Designing a nanobody against a bacterial ester cyclase

The target is a bacterial ester cyclase, with this sequence: MRTFHALTLQPNFRNAGKICFHPIAALGTQGDDMKSAREVVLAWIDALNNRDAEAIAVLCHEDVVNLQMPIGDPSIGRPAMLEHFPRLFNAFPDCRVRSLQLLEDNEWAILEWELTGTWQGMFFGHQPNGHSIKVRGCEIFQVANGMIKSQRGYWDKATWFGQLGIPLE

The starting nanobody, our first baseline, is: EVQLQASGGGLVQPGGSLRLSCAASGIIIRFYVMSWYRQAPGKQREVVATINRKGKTKYQDSVEGRFTISRDMAKNTVYLQMNSLKPEDTAVYFCNALDIDGIITHYWGQGTQVTVSS

Structure prediction before any mutation:
Amino acid sequence: MRTFHALTLQPNFRNAGKICFHPIAALGTQGDDMKSAREVVLAWIDALNNRDAEAIAVLCHEDVVNLQMPIGDPSIGRPAMLEHFPRLFNAFPDCRVRSLQLLEDNEWAILEWELTGTWQGMFFGHQPNGHSIKVRGCEIFQVANGMIKSQRGYWDKATWFGQLGIPLE
Amino acid sequence: EVQLQASGGGLVQPGGSLRLSCAASGIIIRFYVMSWYRQAPGKQREVVATINRKGKTKYQDSVEGRFTISRDMAKNTVYLQMNSLKPEDTAVYFCNALDIDGIITHYWGQGTQVTVSS
Repeated sequence: MRTFHALTLQPNFRNAGKICFHPIAALGTQGDDMKSAREVVLAWIDALNNRDAEAIAVLCHEDVVNLQMPIGDPSIGRPAMLEHFPRLFNAFPDCRVRSLQLLEDNEWAILEWELTGTWQGMFFGHQPNGHSIKVRGCEIFQVANGMIKSQRGYWDKATWFGQLGIPLE
Repeated sequence: EVQLQASGGGLVQPGGSLRLSCAASGIIIRFYVMSWYRQAPGKQREVVATINRKGKTKYQDSVEGRFTISRDMAKNTVYLQMNSLKPEDTAVYFCNALDIDGIITHYWGQGTQVTVSS
């Protein structure tokens, strides 16, 4: 999977023959282009694949909302990201997200992802059994001012938990 | 129109208590994740306490054990009981309703000032 794409995309994004005006051009900002929704998601993928929860957290607004639909209860605020991702990384220390498709429309990005990993740490109160996962999902990101404002994940809980051999309840 | 009317702030000595209220109209709070945020001068707004639609609460580490978020469904009102107040709790406090059933949307109330000084 790819390294942090901001470097690869910045030339294309900043300047592929276009003059880019930033929101501060009523107030103007020329030196620091805001990262696009695509660039932020690529950075998020890279941070996750390096199991770097701090790198993920700095991509997020202070009031970020991460809503994983199968869980139903949102994680709210940047500190919650620093709790959520380490638990995931502990459960699946070799986890890897692969981008199957990444679509962008202004502040929105949609990532169709595939997550693989080996179950090696506590997950939803269950002891690991070393089973592997290969789960697909879709993540909708809203990016405002170059940072993740909200993140909504859709994935099949029956597939993930079924691969692990744990009950849905 | 969604309106969140926060009140109950004021000046209090260290160790004192205050109860903030957030009266909601235009929504039924049962269907929203309700939160209190605060913003101290020169700092970013931060979530302090959250109560989800099932009534489960979460707190920022610095206030856990001192602050309690609660709801009154009949009055469509959210409360923040703040005990053992410290100077670092000085901030403008904001009520927030979070809609997670559509586009994830924060609704903000007007702030209420809490000042803790000796």

Every structure and binding outcome here comes from prediction, and nothing has been measured.

1. Is the L98F mutant predicted to bind better than the baseline, worse, or the same? Far worse. The binder's Leu98, in the CDR3 loop, rests against the target's Val65 and Ile76, and with phenylalanine there the nanobody has no reliable modelled position. Both side chains are hydrophobic, so the likely trouble is fitting a broad, rigid ring into that space. Leu98 stays.

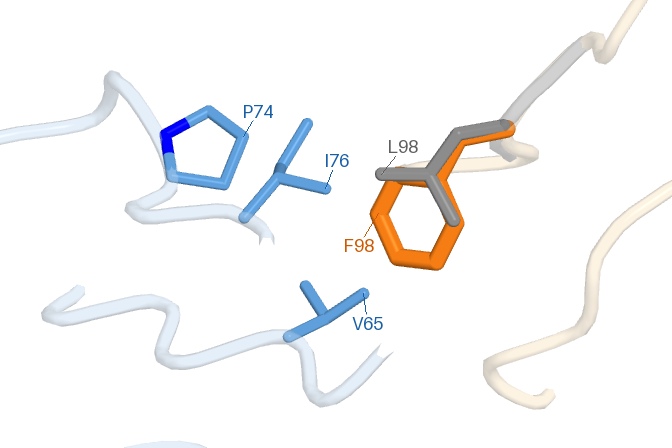
L98F laid onto the baseline's pose, with the old side chain gray, the new one orange and the target's Val65, Pro74 and Ile76 blue. These views use one predicted model apiece and draw its polar contacts as dashes; a bond that most other predictions lack is treated as absent in the text.

2. Up, down or flat: where does predicted binding go after G102T/H106Y? Sharply down. In the baseline's CDR3, the Gly102 backbone hydrogen-bonds to the target's Arg152, while His106 lies against the target's Asp63 and hydrogen-bonds to its backbone. The mutant finds no convincing placement and is dropped. Both replacements add bulk, but their effects can't be separated.

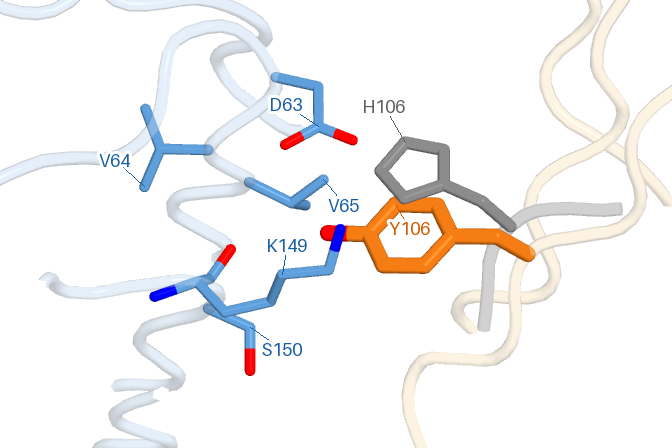
H106Y overlaid on the baseline's pose, near the target's Asp63, Val65 and Lys149.

3. If the budget covers only mutants expected to improve binding, does I104H qualify? It doesn't; predicted binding falls steeply. The binder's Ile104, in CDR3, nestles among the target's strand residues Val65, Leu67, Ser150 and Arg152. With histidine, the complex can't be modelled with confidence. A flat, polar ring is probably a poor match for the greasy valine and leucine, and the baseline stands.

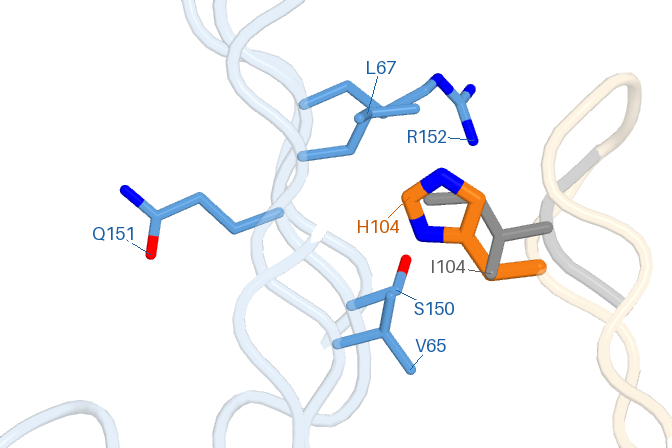
I104H with the target's Val65, Leu67, Ser150 and Arg152.

4. Is L98I/I104L likely to reinforce the interaction with the target? Yes, it is predicted to, and this mutant becomes the baseline. The binder's Ile98 still meets the target's Val65 and Ile76, and its Leu104 keeps the same partners as before. Moving a side chain's branch point may refine the fit, though neither replacement can take the credit alone. Elsewhere, the binder's Arg45 gains a salt bridge to the target's Asp63. There are apparent costs too: the binder's Arg45 and Asp61 approach like charges on the target (Lys149 and Glu83), its Ile100 leaves the target's Leu67, and its Gly102 loses the hydrogen bond to the target's Arg152.

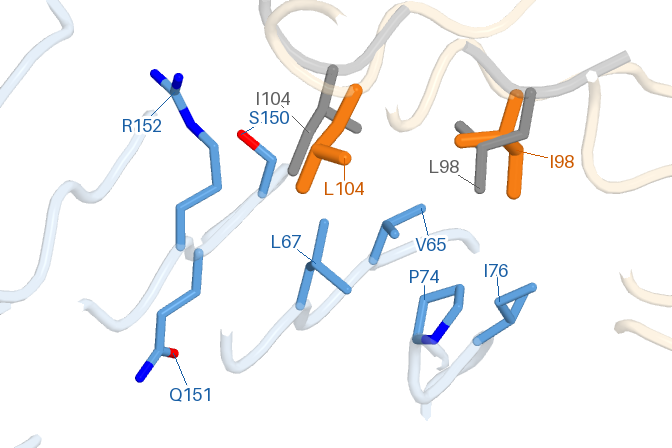
L98I and I104L among the target's Val65, Leu67, Ile76, Ser150 and Arg152.

5. Does G102F/H106I raise, lower or preserve predicted binding? It lowers it greatly, so neither replacement is kept. The baseline's Gly102 only grazes the target's Arg152, while its His106 touches the target's Asp63 and Val65 and bonds to the Asp63 backbone. The mutant yields no dependable bound arrangement. An isoleucine side chain can't make that hydrogen bond, and phenylalanine removes glycine's flexibility; either could matter.

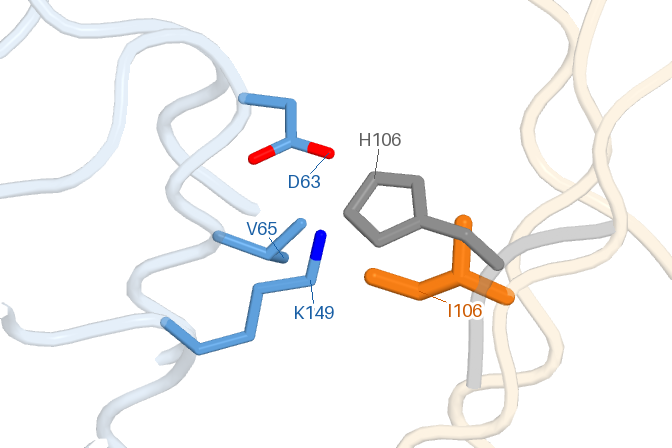
H106I placed on the baseline's pose, beside the target's Asp63, Val65 and Lys149.

6. If I98Y goes into the binder, is the modelled complex more or less stable? Much less stable, and Ile98 stays. Where isoleucine fits against the target's Val65 and Ile76, tyrosine leaves the docking uncertain. The result echoes L98F and suggests that this hydrophobic patch has little room for an aromatic ring.

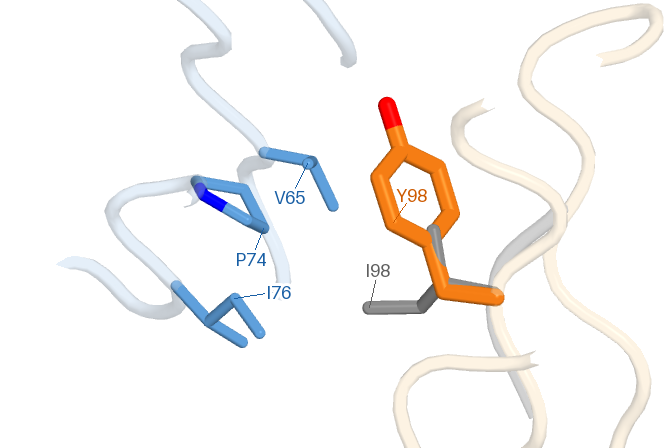
I98Y superimposed on the baseline's pose, with the target's Val65, Pro74 and Ile76.

7. Does I103R make predicted binding better, worse or the same? Much worse, so it is set aside. The binder's Ile103, in CDR3, leans on the target's Trp108 and Arg152, whereas arginine merely brushes Arg152. Lost hydrophobic contact is a likely cause, perhaps compounded by neighbouring positive charges. The binder's Gly102 regains its bond to the target's Arg152, but its framework residue Gln44 loses one to the target's Arg78.

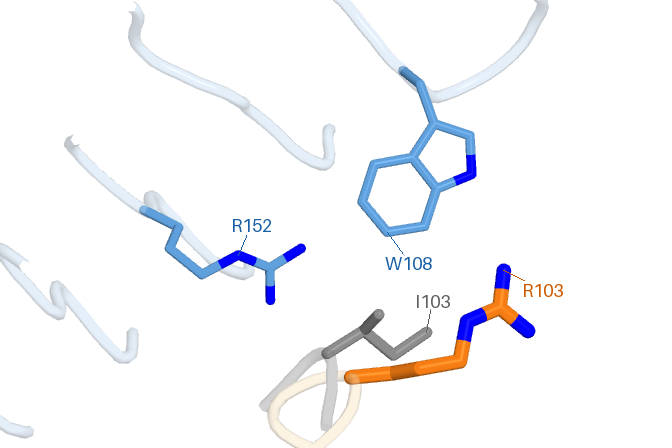
I103R beside the target's Trp108 and Arg152.

8. Is computed binding up, down or flat after I103H? Well down, and the baseline keeps Ile103. Histidine comes near the target's Trp108, Gln142, Ser150 and Arg152 without settling against any of them. Again the binder's Gly102 recovers its backbone hydrogen bond, and again that isn't enough. Close nonpolar contact at position 103 seems to be worth more.

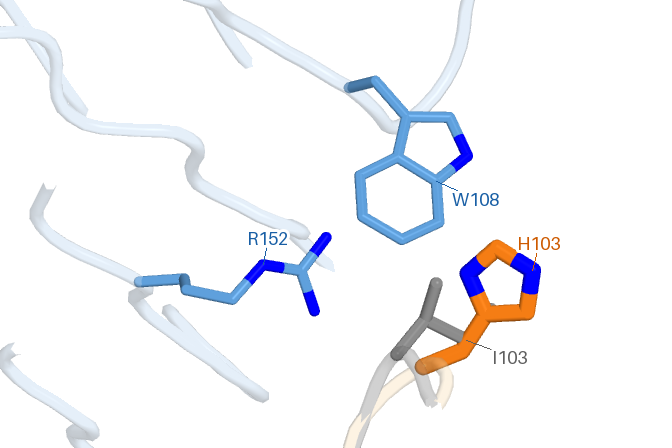
I103H next to the target's Trp108 and Arg152.

9. With funds only for predicted gains in binding, does I98F make the cut? It doesn't; expected binding drops heavily. The binder's Ile98 sits on the target's Val65 and Ile76, but the phenylalanine mutant has no trustworthy binding geometry. Phenylalanine fares badly here in both the starting design and the current baseline, which points to its shape as the problem.

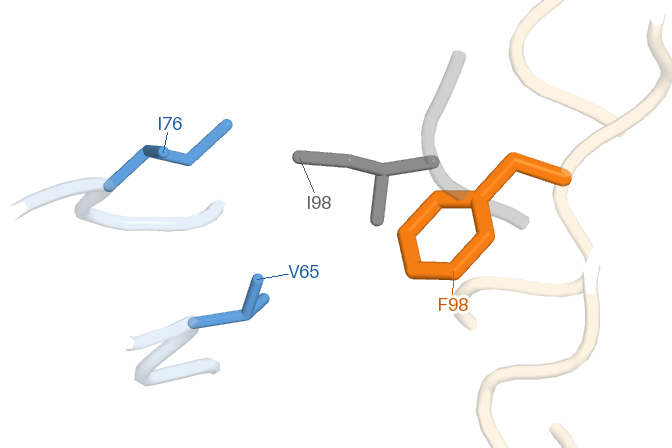
I98F with the target's Val65 and Ile76.

10. Is the interaction likely to be reinforced by N52F? Yes, the prediction improves, and Phe52 joins the baseline. The binder's Asn52, in CDR2, touches and hydrogen-bonds to the target's Asp73. Phenylalanine gives up that bond but lies against both Asp73 and Pro74 in the same target loop. Aromatic rings often stack well on proline, which may outweigh a hydrogen bond that water could also supply. The like-charge pairing of the binder's Asp61 with the target's Glu83 also disappears.

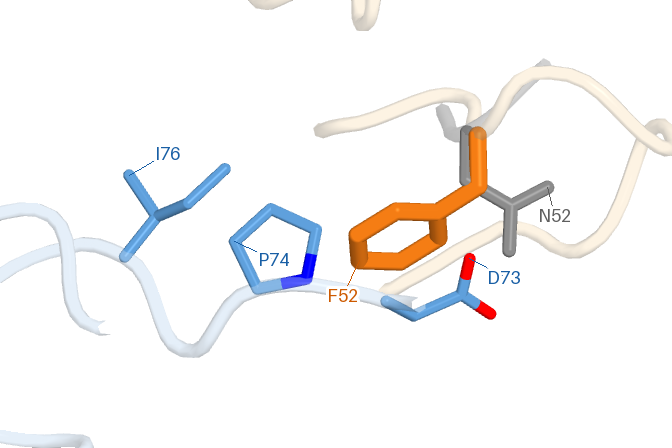
N52F alongside the target's Asp73, Pro74 and Ile76.

11. Does F52L/L104D raise, lower or preserve modelled binding? It lowers it severely, and the baseline is unchanged. The mutant removes the ring facing the target's Asp73 and Pro74, along with the leucine among its Val65, Leu67, Ser150 and Arg152, and no credible complex emerges. Burying aspartate's charge beside hydrophobic residues is probably costly, in line with I104H, although F52L may contribute.

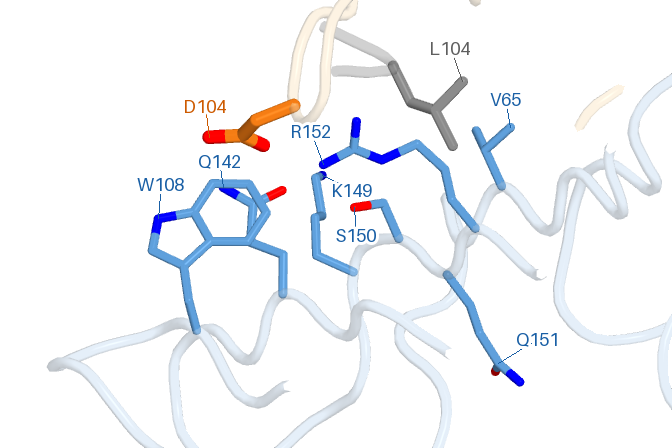
L104D laid onto the baseline's pose, near the target's Val65, Trp108, Ser150 and Arg152.

12. With H106Q in the binder, would the predicted complex be more or less stable? More stable, so Gln106 is carried forward. Glutamine preserves histidine's hydrogen bond to the backbone of the target's Asp63 and its contact with the target's Val65, but no longer presses against Asp63. A slim, flexible amide may make the same bond with less crowding. The binder's Thr50 also gains contact with the target's Ile76.

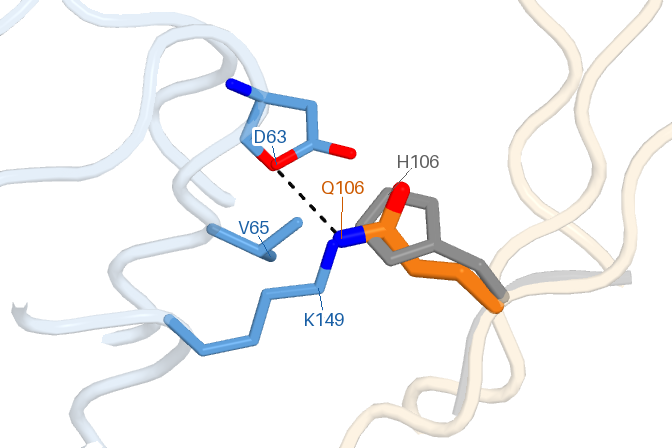
H106Q with the target's Asp63, Val65 and Lys149.

13. Is V33S/F52K expected to bind better than the baseline, worse, or the same? Far worse, and it is discarded. The binder's Val33, in CDR1, rests on the target's Pro74, while serine hardly reaches Pro74 or nearby Ile76. The binder's new Lys52 looks attractive, with a salt bridge to the target's Asp73 and a hydrogen bond to the Pro74 backbone. Yet both replacements take nonpolar contact away from the proline, and the polar gains apparently can't compensate.

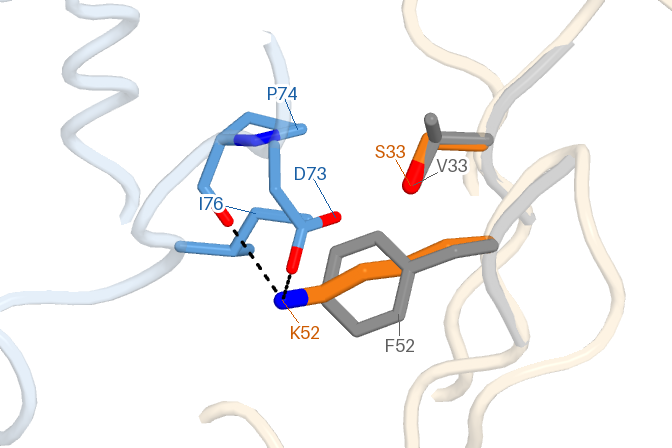
V33S and F52K around the target's Asp73, Pro74 and Ile76.

14. Up, down or flat: what is the binding prediction for F52D/G102W? Down by a long way, so the baseline holds. Aspartate trades the ring's contacts for a negative charge close to the target's Asp73, a likely source of repulsion. Tryptophan, like glycine before it, only skims the target's Arg152. The binder's Lys58 also loses its salt bridge to the target's Glu83, and its Ile100 comes off the target's Pro74. Either replacement may share the blame.

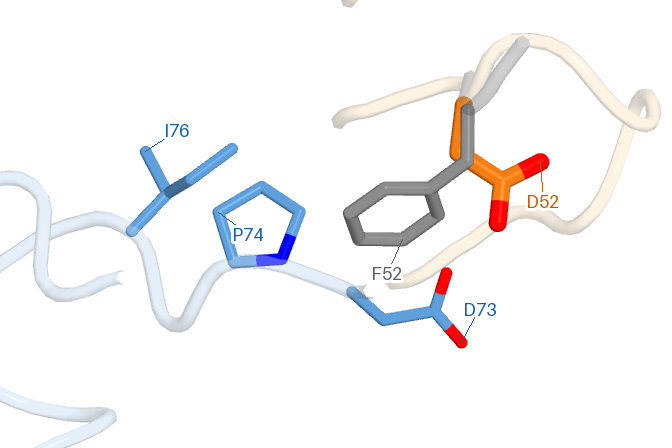
F52D near the target's Asp73, Pro74 and Ile76.

15. If only improved binders are worth paying for, does G102L qualify? It doesn't; predicted binding goes down, and Gly102 stays. Glycine and leucine both make only marginal contact with the target's Arg152, so the contacts don't explain the loss. Possibly CDR3 needs a backbone shape that glycine adopts more easily.

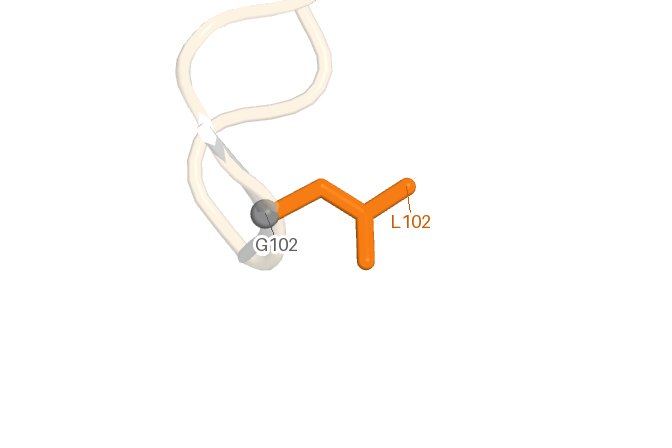
G102L, with no target residue close enough to be drawn.

16. Is I98N/I103L likely to strengthen the interaction? No, it is predicted to undermine it badly, and both isoleucines stay. The binder's Asn98 keeps hold of the target's Val65 but loses Ile76. Its Leu103 loses the target's Trp108 and scarcely meets Ser150 and Arg152. The target's Ile76 also swaps the binder's Thr50 for Val33. Each replacement thins the hydrophobic contact, so either could drive the decline.

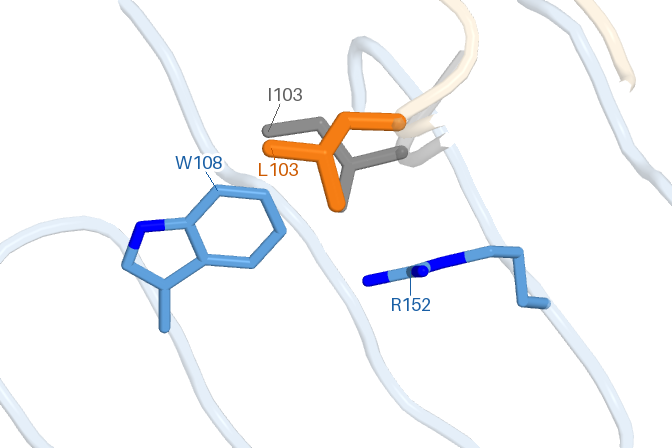
I103L with the target's Trp108 and Arg152.

17. Does I103V raise, lower or preserve expected binding? It roughly preserves it, so the baseline retains Ile103. Valine is one carbon shorter but still sits against the target's Trp108 and Arg152. Both residues are hydrophobic and branch right beside the backbone, a shape that arginine, histidine and leucine lack and that may be what this site prefers.

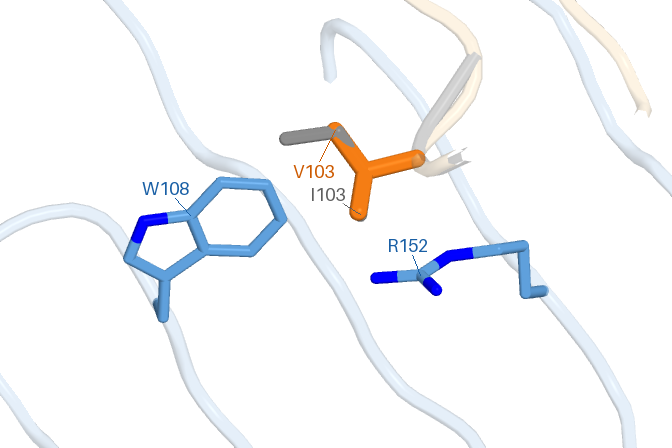
I103V alongside the target's Trp108 and Arg152.

18. Would I100F/Q106W leave the modelled complex more or less stable? Far less stable, and it is not adopted. In CDR3, Phe100 keeps isoleucine's contact with the target's Pro74, reaches its Leu67 and makes a backbone hydrogen bond to its Arg152. The binder's Trp106 covers the target's Asp63 and Val65 but loses glutamine's hydrogen bond. The nanobody shifts, gaining polar contacts through its Arg53 and Gly102, while its framework residues Tyr37, Gln44 and Val47 lose the target's Asp63, Arg78 and Ile76, respectively. The combined bulk may lever the framework away.

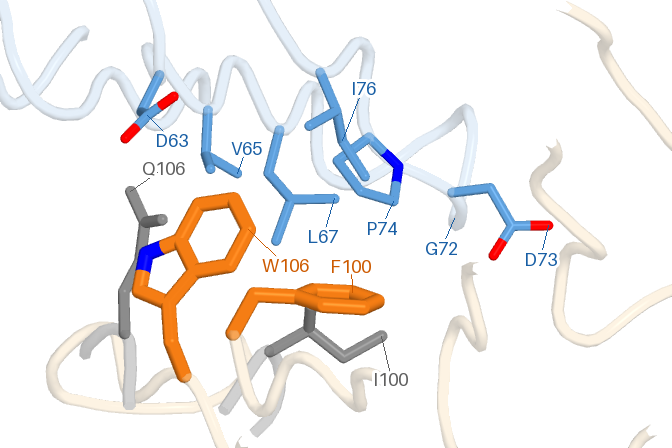
I100F and Q106W with the target's Asp63, Val65, Leu67 and Pro74.

The best design overall is mutant 12, which carries N52F/L98I/I104L/H106Q and is predicted to bind far better than the starting nanobody, with a confidently modelled interface.

Its sequence is: EVQLQASGGGLVQPGGSLRLSCAASGIIIRFYVMSWYRQAPGKQREVVATIFRKGKTKYQDSVEGRFTISRDMAKNTVYLQMNSLKPEDTAVYFCNAIDIDGILTQYWGQGTQVTVSS

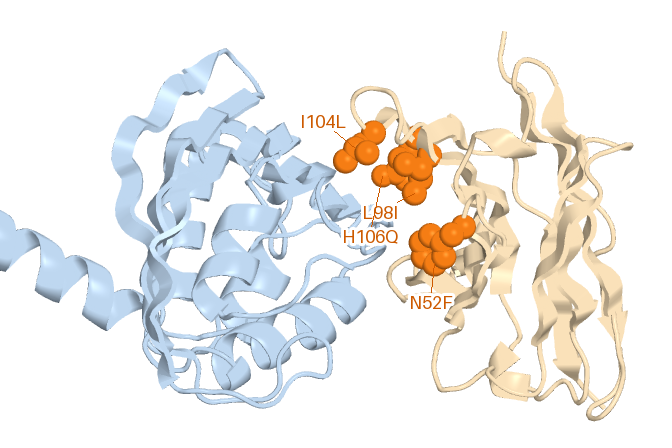
The whole final complex, with the target pale blue, the binder pale orange and the side chains that differ from the start as orange spheres.

So what does this target want from a binder? The predictions favor compact aliphatic side chains in CDR3: isoleucine at 98 against the target's Val65 and Ile76, leucine at 104 against its Val65, Leu67, Ser150 and Arg152, and isoleucine or valine at 103 against its Trp108 and Arg152. They also favor a nonpolar surround for the target's Pro74, supplied by the binder's Val33, Ile100 and aromatic Phe52.

Around that core, the preferred binder has glycine at 102 and glutamine at 106, the latter hydrogen-bonded to the backbone of the target's Asp63. Its Arg45 and Lys58 form salt bridges to the target's Asp63 and Glu83, and its Gln44 bonds to the target's Arg78. The binder's own Tyr37 and Trp108 also touch that Asp63, and its Val47 and Thr50 meet the target's Ile76, though no mutant tests these supporting residues directly.

The predictions argue against aromatic rings at 98, polar or charged side chains at 103 and 104, and added bulk at 102. Charges at 52 and large hydrophobic residues at 106 also look unfavorable, though that evidence comes only from paired replacements. Above all, they favor keeping the snug hydrophobic fit, even when giving it up would bring a new hydrogen bond or salt bridge.